Side-chain replacements in a minibinder against a bacterial DNA binding domain protein

The target was a bacterial methylated-DNA-[protein]-cysteine S-methyltransferase DNA binding domain-containing protein.

Target sequence: MTAKEKIEQAAPAFVANLEGAKAEKWKADTMLIPSPAMIREAIAGIPKGETKTVVQLREELAEANGADVTCPRATTIGWYLVAEAAAEDATDDTPWWRLTRDGKPEPKLPGGRDGQRGKLAAEGVRI

Starting binder sequence: QNLSFENLSEDEKLETQVKLLYEYFKEDFDGDMAKQFFENIEQQMGEEIKKRAKELFEEYLKLKSQ

Folding the sequences together gives this model.
């Protein structure tokens, strides 16, 4: 199954209730579980010449969806699927390289750290 | 027409959802998070898909526990 197919077949996003130890761990009562498609749309909104951290994306998604927090693992998995899908399909222009982990190059993206740096440099962004 | 091929395609779709469920909740997995996930599948994708997803998830957990 291709990355594009995995995105299309993934379960829809939802907001989970957190209880007990989980609510304490996250200091939150609700958690958004984003779909890969939701991550794709959020990344598509990052303008050329700008970047966003995964933490910023999670905060924005939580706010937009009425949740206290966003699942970090679901966000990262969605990011990697979106990037892989764009690498498989030259017509997919989703700007996955504009998302960073703490402003640093992400080695697990297509083309590795240098690939991401190169794409950002072409847009006038140095990381 | 190969019915096994069609069933494998259906299972590949649900396997993706089951694997994502496992990956989302690994260290934080418990029955409540799984229940909420399957309730969401039912609400958005229907009872038949939820039922099959639960079967595949239970099979996956048995294999992981070996």
């Amino acid at each position: 199954m291709t990355a594009k197919e995995k995105i299309e077949q993934a379960a829809p996003a939802f907001v989970a209730n957190l209880e007990g130890a989980k609510a304490e761990k996250w200091k939150a009562d609700t958690m958004l579980i984003p779909s890969p498609a939701m991550i794709r749309e959020a990344i598509a909104g990052i303008p050329k010449g700008e970047t966003k951290t995964v933490v910023q994306l999670r905060e924005e998604l939580a706010e937009a969806n009425g949740a206290d927090v966003t699942c970090p693992r679901a966000t990262t998995i969605g990011w990697y699927l979106v990037a892989e899908a764009a690498a498989e399909d030259a017509t997919d222009d989703t700007p996955w390289w504009r998302l960073t982990r703490d402003g640093k190059p992400e080695p697990k993206l297509p083309g590795g750290r240098d690939g991401q740096r190169g794409k950002l440099a072409a847009e006038g962004v140095r990381i | 027409q190969n019915l096994s091929f069609e069933n494998l395609s259906e299972d590949e779709k649900l396997e993706t959802q089951v694997k994502l469920l496992y990956e989302y909740f690994k260290e934080d997995f418990d029955g409540d998070m799984a229940k909420q996930f399957f309730e969401n599948i039912e609400q958005q994708m229907g009872e038949e898909i939820k039922k099959r997803a639960k079967e595949l998830f239970e099979e996956y957990l048995k294999l992981k526990s070996q």

Every structure and outcome here was predicted by computer, and none was measured.

The Glu12Phe/Asn40Val variant was predicted to bind about the same as the starting binder, which remained the working design. In binder helix 1, position 12 exchanged a glancing contact with target Met1 for one with Gln9. In helix 2, valine lay against target Phe14 as asparagine had, so extra hydrophobicity apparently added little.

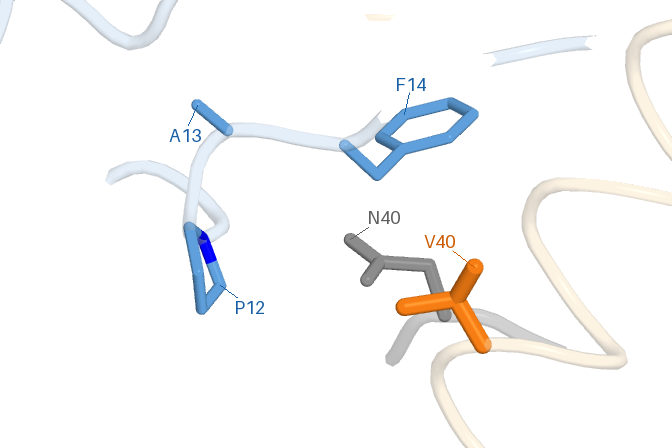
Asn40Val beside target Pro12, Ala13 and Phe14, with the old side chain gray, the new one orange and target residues blue. In every panel, a dashed line is a polar contact in that particular model; some don't hold up in repeat predictions, and the text doesn't count them.

Benchmarked against the working design, Glu12Gln/Glu23Met ranked about equally for predicted binding and was dropped. Binder position 12 still grazed target Met1, while Met23 in helix 1 settled against target Ile77, a nonpolar pairing that brought no evident benefit.

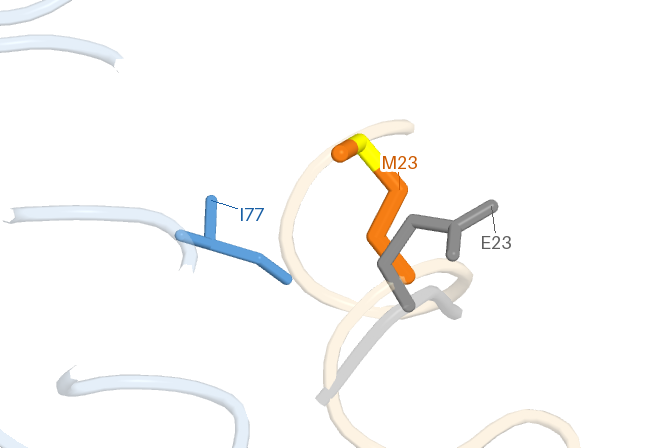
Glu23Met beside target Ile77.

Versus the working design, Glu27Asp/Asp32Asn/Asn40His was predicted to bind far better and was carried forward. Binder loop residue 27 kept its salt bridge to target Arg73, and position 40 stayed on target Phe14. In helix 2, Asn32 removed a negative charge near target Glu19 and hydrogen-bonded to the target's Asn17 backbone. Trading repulsion for a bond is a plausible explanation, although that replacement was not tested alone.

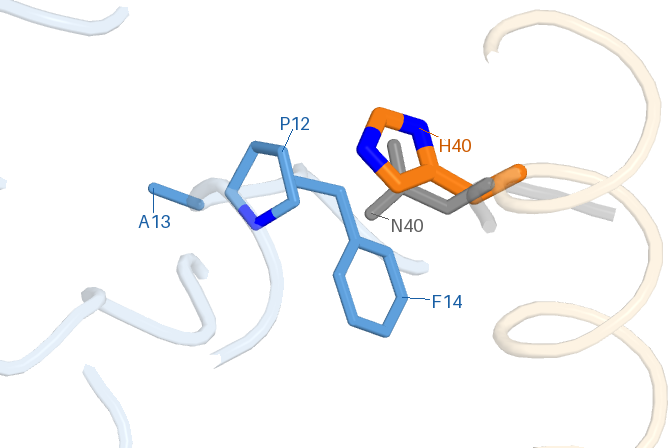
Asn40His beside target Pro12, Ala13 and Phe14.

The Glu12Lys/Leu61Val variant was predicted to bind tighter and became the working design. Lysine only skimmed target Met1 and Gln9, as glutamate had, and position 61 in helix 3 had no lasting target contact either way. Binder His40 loosened from target Phe14. The contacts do not explain the gain.

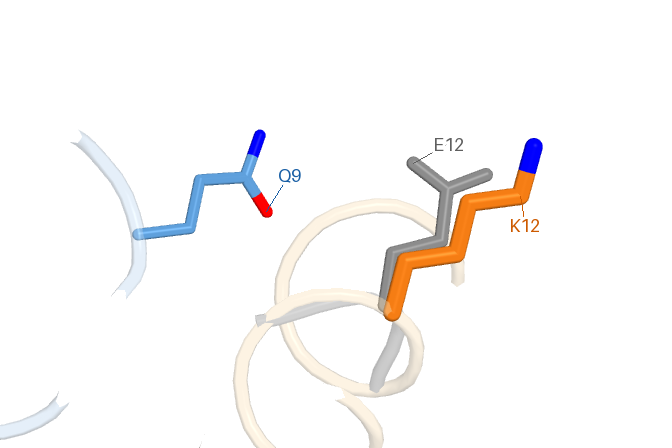
Glu12Lys beside target Gln9.

Set against the working design, Lys12Leu/Lys13Pro/Gln36Phe ranked far lower for predicted binding, with no reliable pose. Binder Lys13 had rested on target Gln9, and Gln36 had hydrogen-bonded to the target's Asn17 backbone. Proline may have distorted helix 1, and a phenylalanine side chain cannot supply that bond.

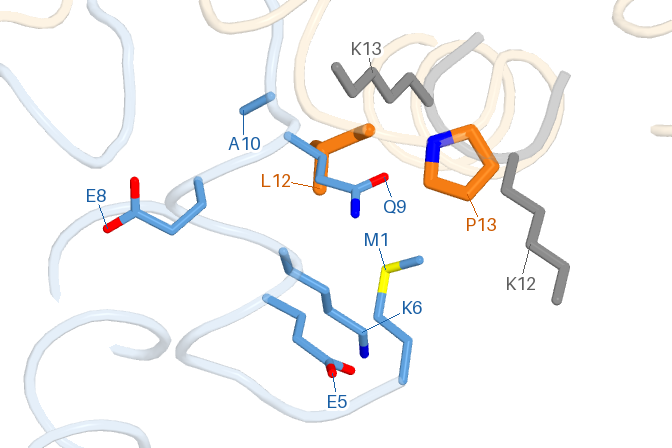
Lys12Leu and Lys13Pro laid onto the working design's pose, near target Met1, Lys6 and Gln9.

Versus the working design, Met33Ile/Phe37Tyr was expected to bind about equally well and was not kept. In helix 2, isoleucine retained target Leu18 and Lys22 but lost Ala16 and Ile33, while tyrosine preserved the packing against target Ala11 and Phe14. This patch seemed tolerant of similar side chains.

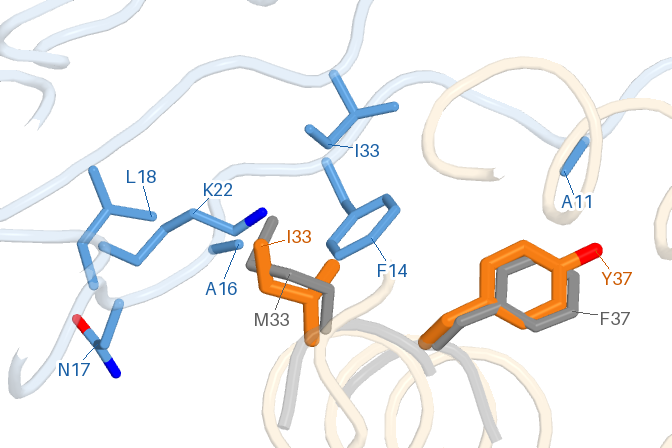
Met33Ile and Phe37Tyr among target Ala11, Phe14, Leu18 and Lys22.

The Leu20Val/His40Trp variant was predicted to bind far more weakly than the working design and could not be placed confidently. Leu20 in helix 1 had covered target Ala10, and binder His40 had brushed target Phe14. Valine is shorter and less suited to helices than leucine, and tryptophan may have been too bulky.

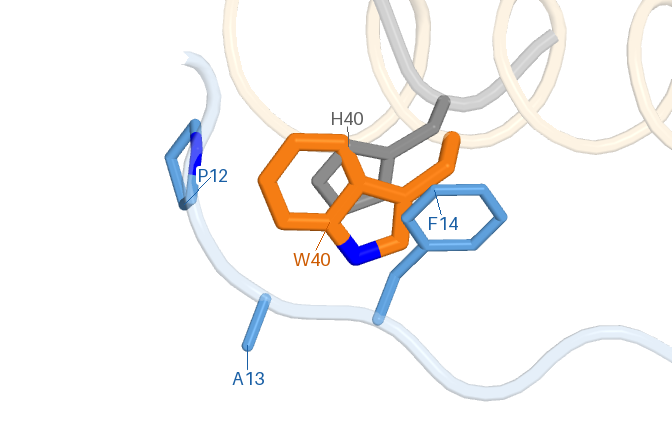
His40Trp beside target Pro12, Ala13 and Phe14.

Benchmarked against the working design, Gln17Asp/Phe25Tyr ranked far lower for computed binding. In helix 1, position 17 shifted its hydrogen bond from the backbone of target Gln9 to that of Ala11, and position 25 lost target Ile33 and Cys71. Binder Leu20 also left target Ala10. A charge near backbone carbonyls, or a hydroxyl in a nonpolar site, could have been responsible.

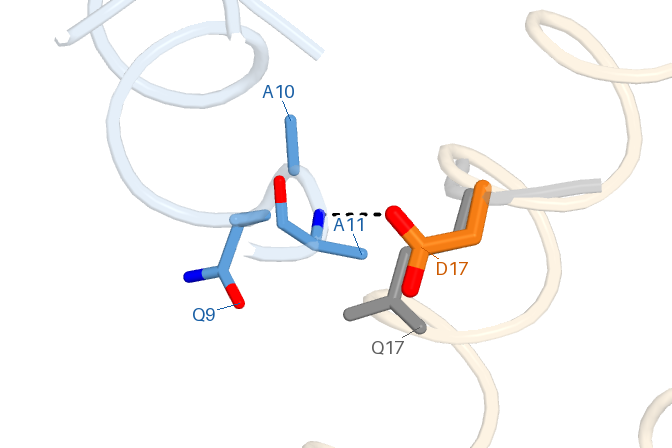
Gln17Asp beside target Gln9, Ala10 and Ala11.

Versus the working design, Tyr24Thr/Gln44Phe was predicted to bind far worse, and its pose was uncertain. Tyr24 in helix 1 had spanned target Ile33, Ala74 and Ile77, whereas Gln44 in helix 2 had no stable contact. Losing the ring over that hydrophobic patch was the likelier cause.

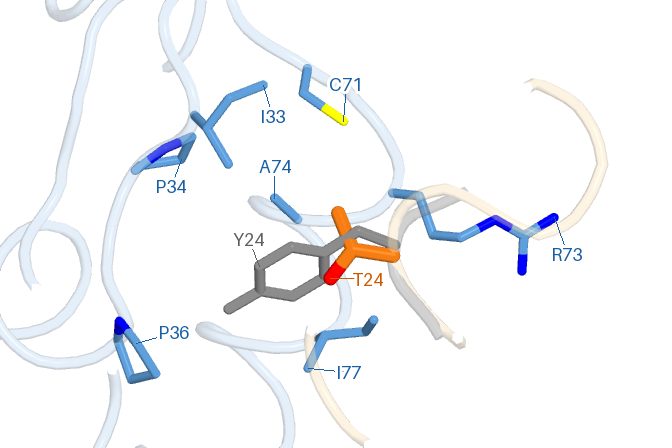
Tyr24Thr among target Ile33, Ala74 and Ile77.

The Phe25His/Asn32Glu/Phe37Met variant was modelled as binding far more weakly than the working design, with no dependable pose. It put a polar ring where phenylalanine had met target Ile33 and Cys71, returned an acid to the vicinity of target Glu19, and removed an aromatic partner of target Phe14. Any of these might have hurt.

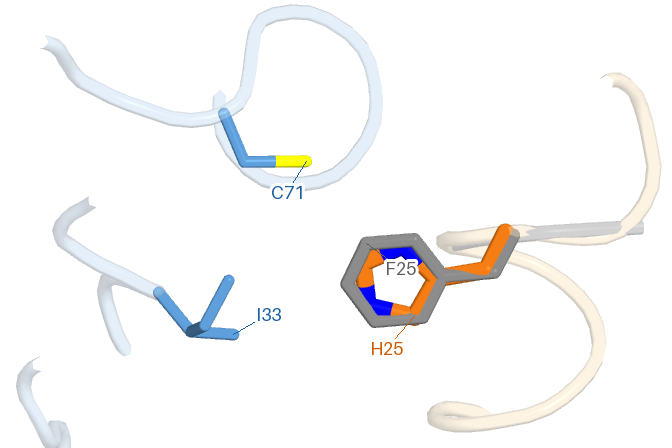
Phe25His beside target Ile33 and Cys71.

Compared with the working design, Asp11Glu/Phe25Met/Glu48Lys ranked about equally for predicted binding and was set aside. Binder positions 11 and 48 stayed out of steady contact. Met25 gave up target Ile33 and Cys71 and merely grazed Arg73. Those contacts thus seemed dispensable, and nonpolar character may have mattered more here than a ring.

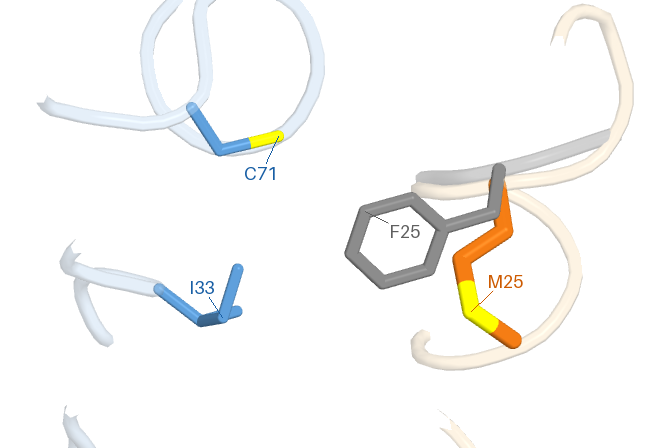
Phe25Met beside target Ile33 and Cys71.

Versus the working design, Gln17Asn/His40Asn was predicted to bind better and was adopted. The shorter amide at binder position 17 kept its hydrogen bond to the target's Gln9 backbone and added one to Ala11. Binder Asn40 bonded to the target's Pro12 backbone and sat more closely against Phe14. Both plausibly suited the exposed backbone along this stretch.

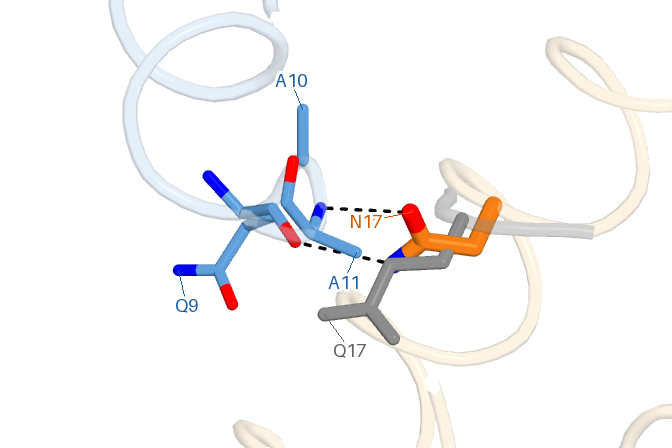
Gln17Asn beside target Gln9, Ala10 and Ala11.

The Thr16Arg/Leu20Ile/Glu23Val variant was predicted to bind far more weakly than the working design and found no convincing pose. In helix 1, Thr16 had touched target Lys6, Gln9 and Ala10, Leu20 had met target Ala10, and Glu23 had paired with target Arg73. Arginine may have repelled target Lys6, while the beta-branched replacements may have strained the helix.

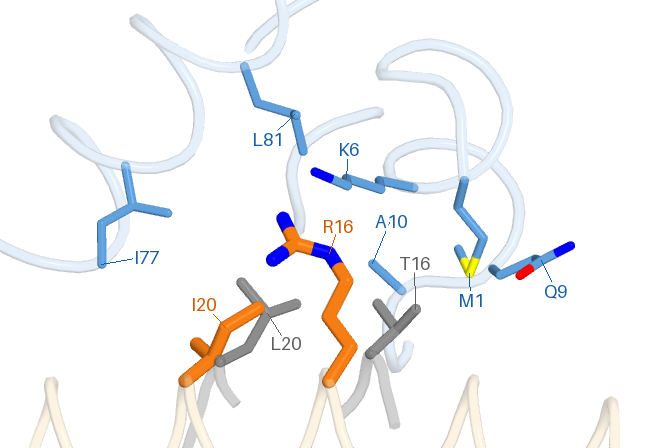
Thr16Arg and Leu20Ile near target Lys6, Gln9, Ala10 and Ile77.

Benchmarked against the working design, Phe29Pro/Met33Leu/Asn40His ranked higher for predicted binding and took its place. Binder His40 kept the bond to the target's Pro12 backbone and now also packed against that residue. Leucine held only target Leu18, where methionine had also reached Ala16, Lys22 and Ile33. Binder position 29 had no steady contact before or after, but proline may have stiffened its loop.

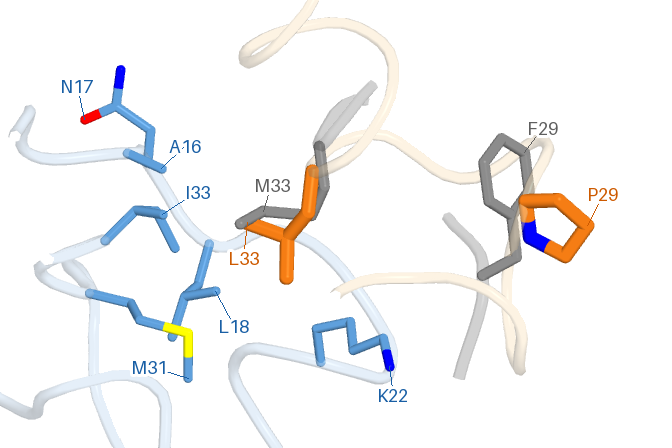
Met33Leu and Phe29Pro with target Ala16, Leu18, Lys22 and Ile33.

Versus the working design, Thr16Tyr/Asn17Trp/Tyr24Ile was expected to bind far worse. Binder position 16 exchanged target Gln9 for Met1, position 17 lost its bond to target Ala11, and position 24 no longer reached target Ile77. Binder Leu20 moved from target Ala10 to Ile77, suggesting that the redistributed bulk had shifted helix 1.

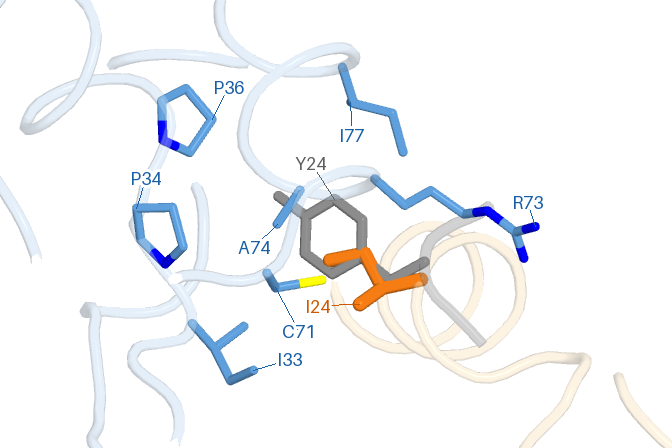
Tyr24Ile among target Ile33, Ala74 and Ile77.

The Leu20Lys/Glu23Arg/Lys26Glu variant was predicted to bind far more weakly than the working design, without a trustworthy pose. The original residues had touched target Ala10, Ile77 and, faintly, Arg73, respectively. Lysine probably suited the nonpolar Ala10 site poorly, and the new arginine may have repelled target Arg73.

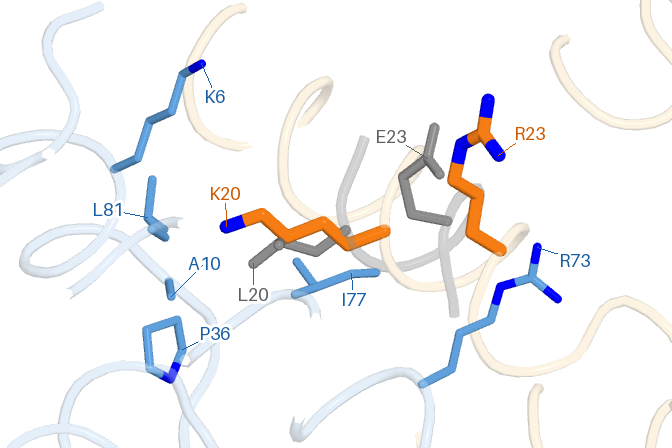
Leu20Lys and Glu23Arg near target Ala10, Arg73 and Ile77.

Set against the working design, Met45Tyr/Ile49Ala ranked higher for computed binding and was carried forward. Tyr45 in helix 2 rested on target Ala11, as methionine had, and position 49 in helix 3 remained off the interface. No new contact explained the improvement.

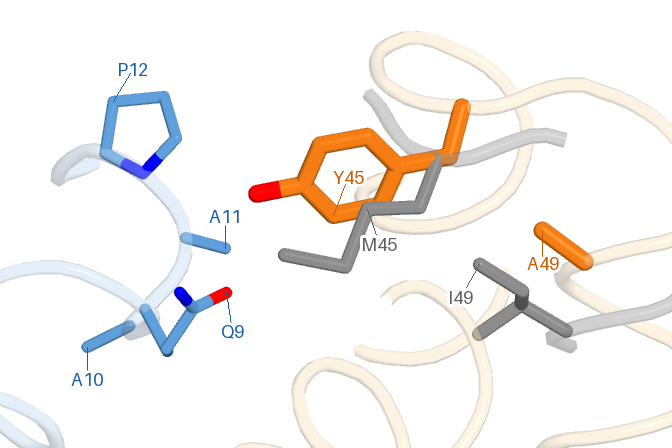
Met45Tyr and Ile49Ala with target Gln9, Ala10, Ala11 and Pro12.

Versus the working design, Leu8Gln/Thr16Val/Phe38Val was predicted to bind about equally well and was not retained. Binder positions 8 and 38 had no lasting target contact. Val16 kept target Lys6 and Gln9 and added Met1, probably fitting because valine resembles threonine in shape.

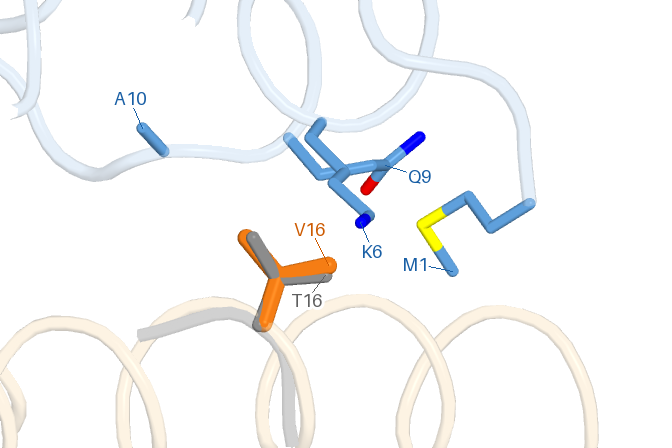
Thr16Val beside target Met1, Lys6 and Gln9.

The Lys12Leu/Lys26Gln/His40Phe variant was predicted to bind more weakly than the working design and was dropped. Binder positions 12 and 26 loosened from target Met1 and Arg73, respectively. Phe40 lay against target Ala11, Pro12 and Phe14 but lacked histidine's hydrogen bond. Binder Asp27 lost its salt bridge and Asn32 its hydrogen bond, so polar losses may have outweighed the added packing.

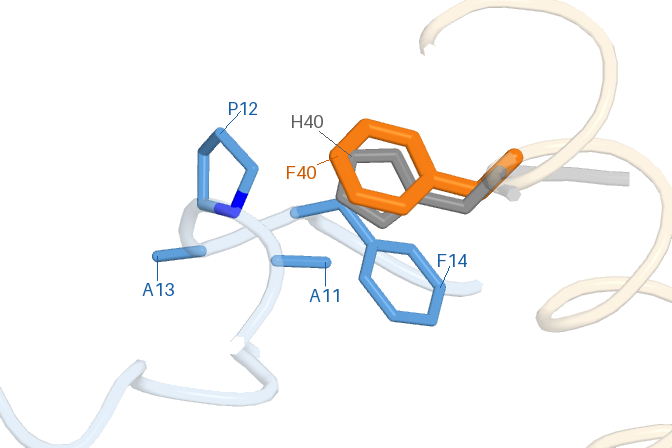
His40Phe beside target Ala11, Pro12 and Phe14.

The best design overall carried Glu12Lys, Gln17Asn, Glu27Asp, Phe29Pro, Asp32Asn, Met33Leu, Asn40His, Met45Tyr, Ile49Ala and Leu61Val. It was predicted to bind far better than the starting binder, with a confidently modelled interface.

Final binder sequence: QNLSFENLSEDKKLETNVKLLYEYFKDDPDGNLAKQFFEHIEQQYGEEAKKRAKELFEEYVKLKSQ

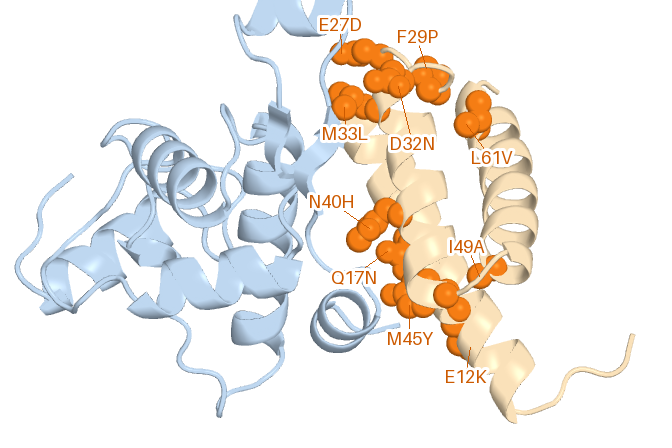
The final complex, with the target pale blue, the binder pale orange and side chains that differ from the start as orange spheres.

Because replacements always came in groups, the preferences of single positions are inferences. The predictions favored nonpolar packing: binder Leu20 on target Ala10, Tyr24 across target Ile33, Ala74 and Ile77, a hydrophobic residue at 25, an aliphatic one at 33 against target Leu18, and aromatics at 37 and 45 against target Phe14 and Ala11, respectively. They also favored side chains that hydrogen-bond to the target's backbone: asparagine at binder position 17 for target Gln9 and Ala11, amides at 32 and 36 for target Asn17, and histidine or asparagine at 40 for target Pro12. An acid at binder position 27 complemented target Arg73. The predictions disfavored variants with proline inside helix 1, acids at binder positions 17 or 32, bulky residues at 16 or 17, large hydrophobic rings at 40, added polarity at 25, or any tested replacement of Leu20 or Tyr24.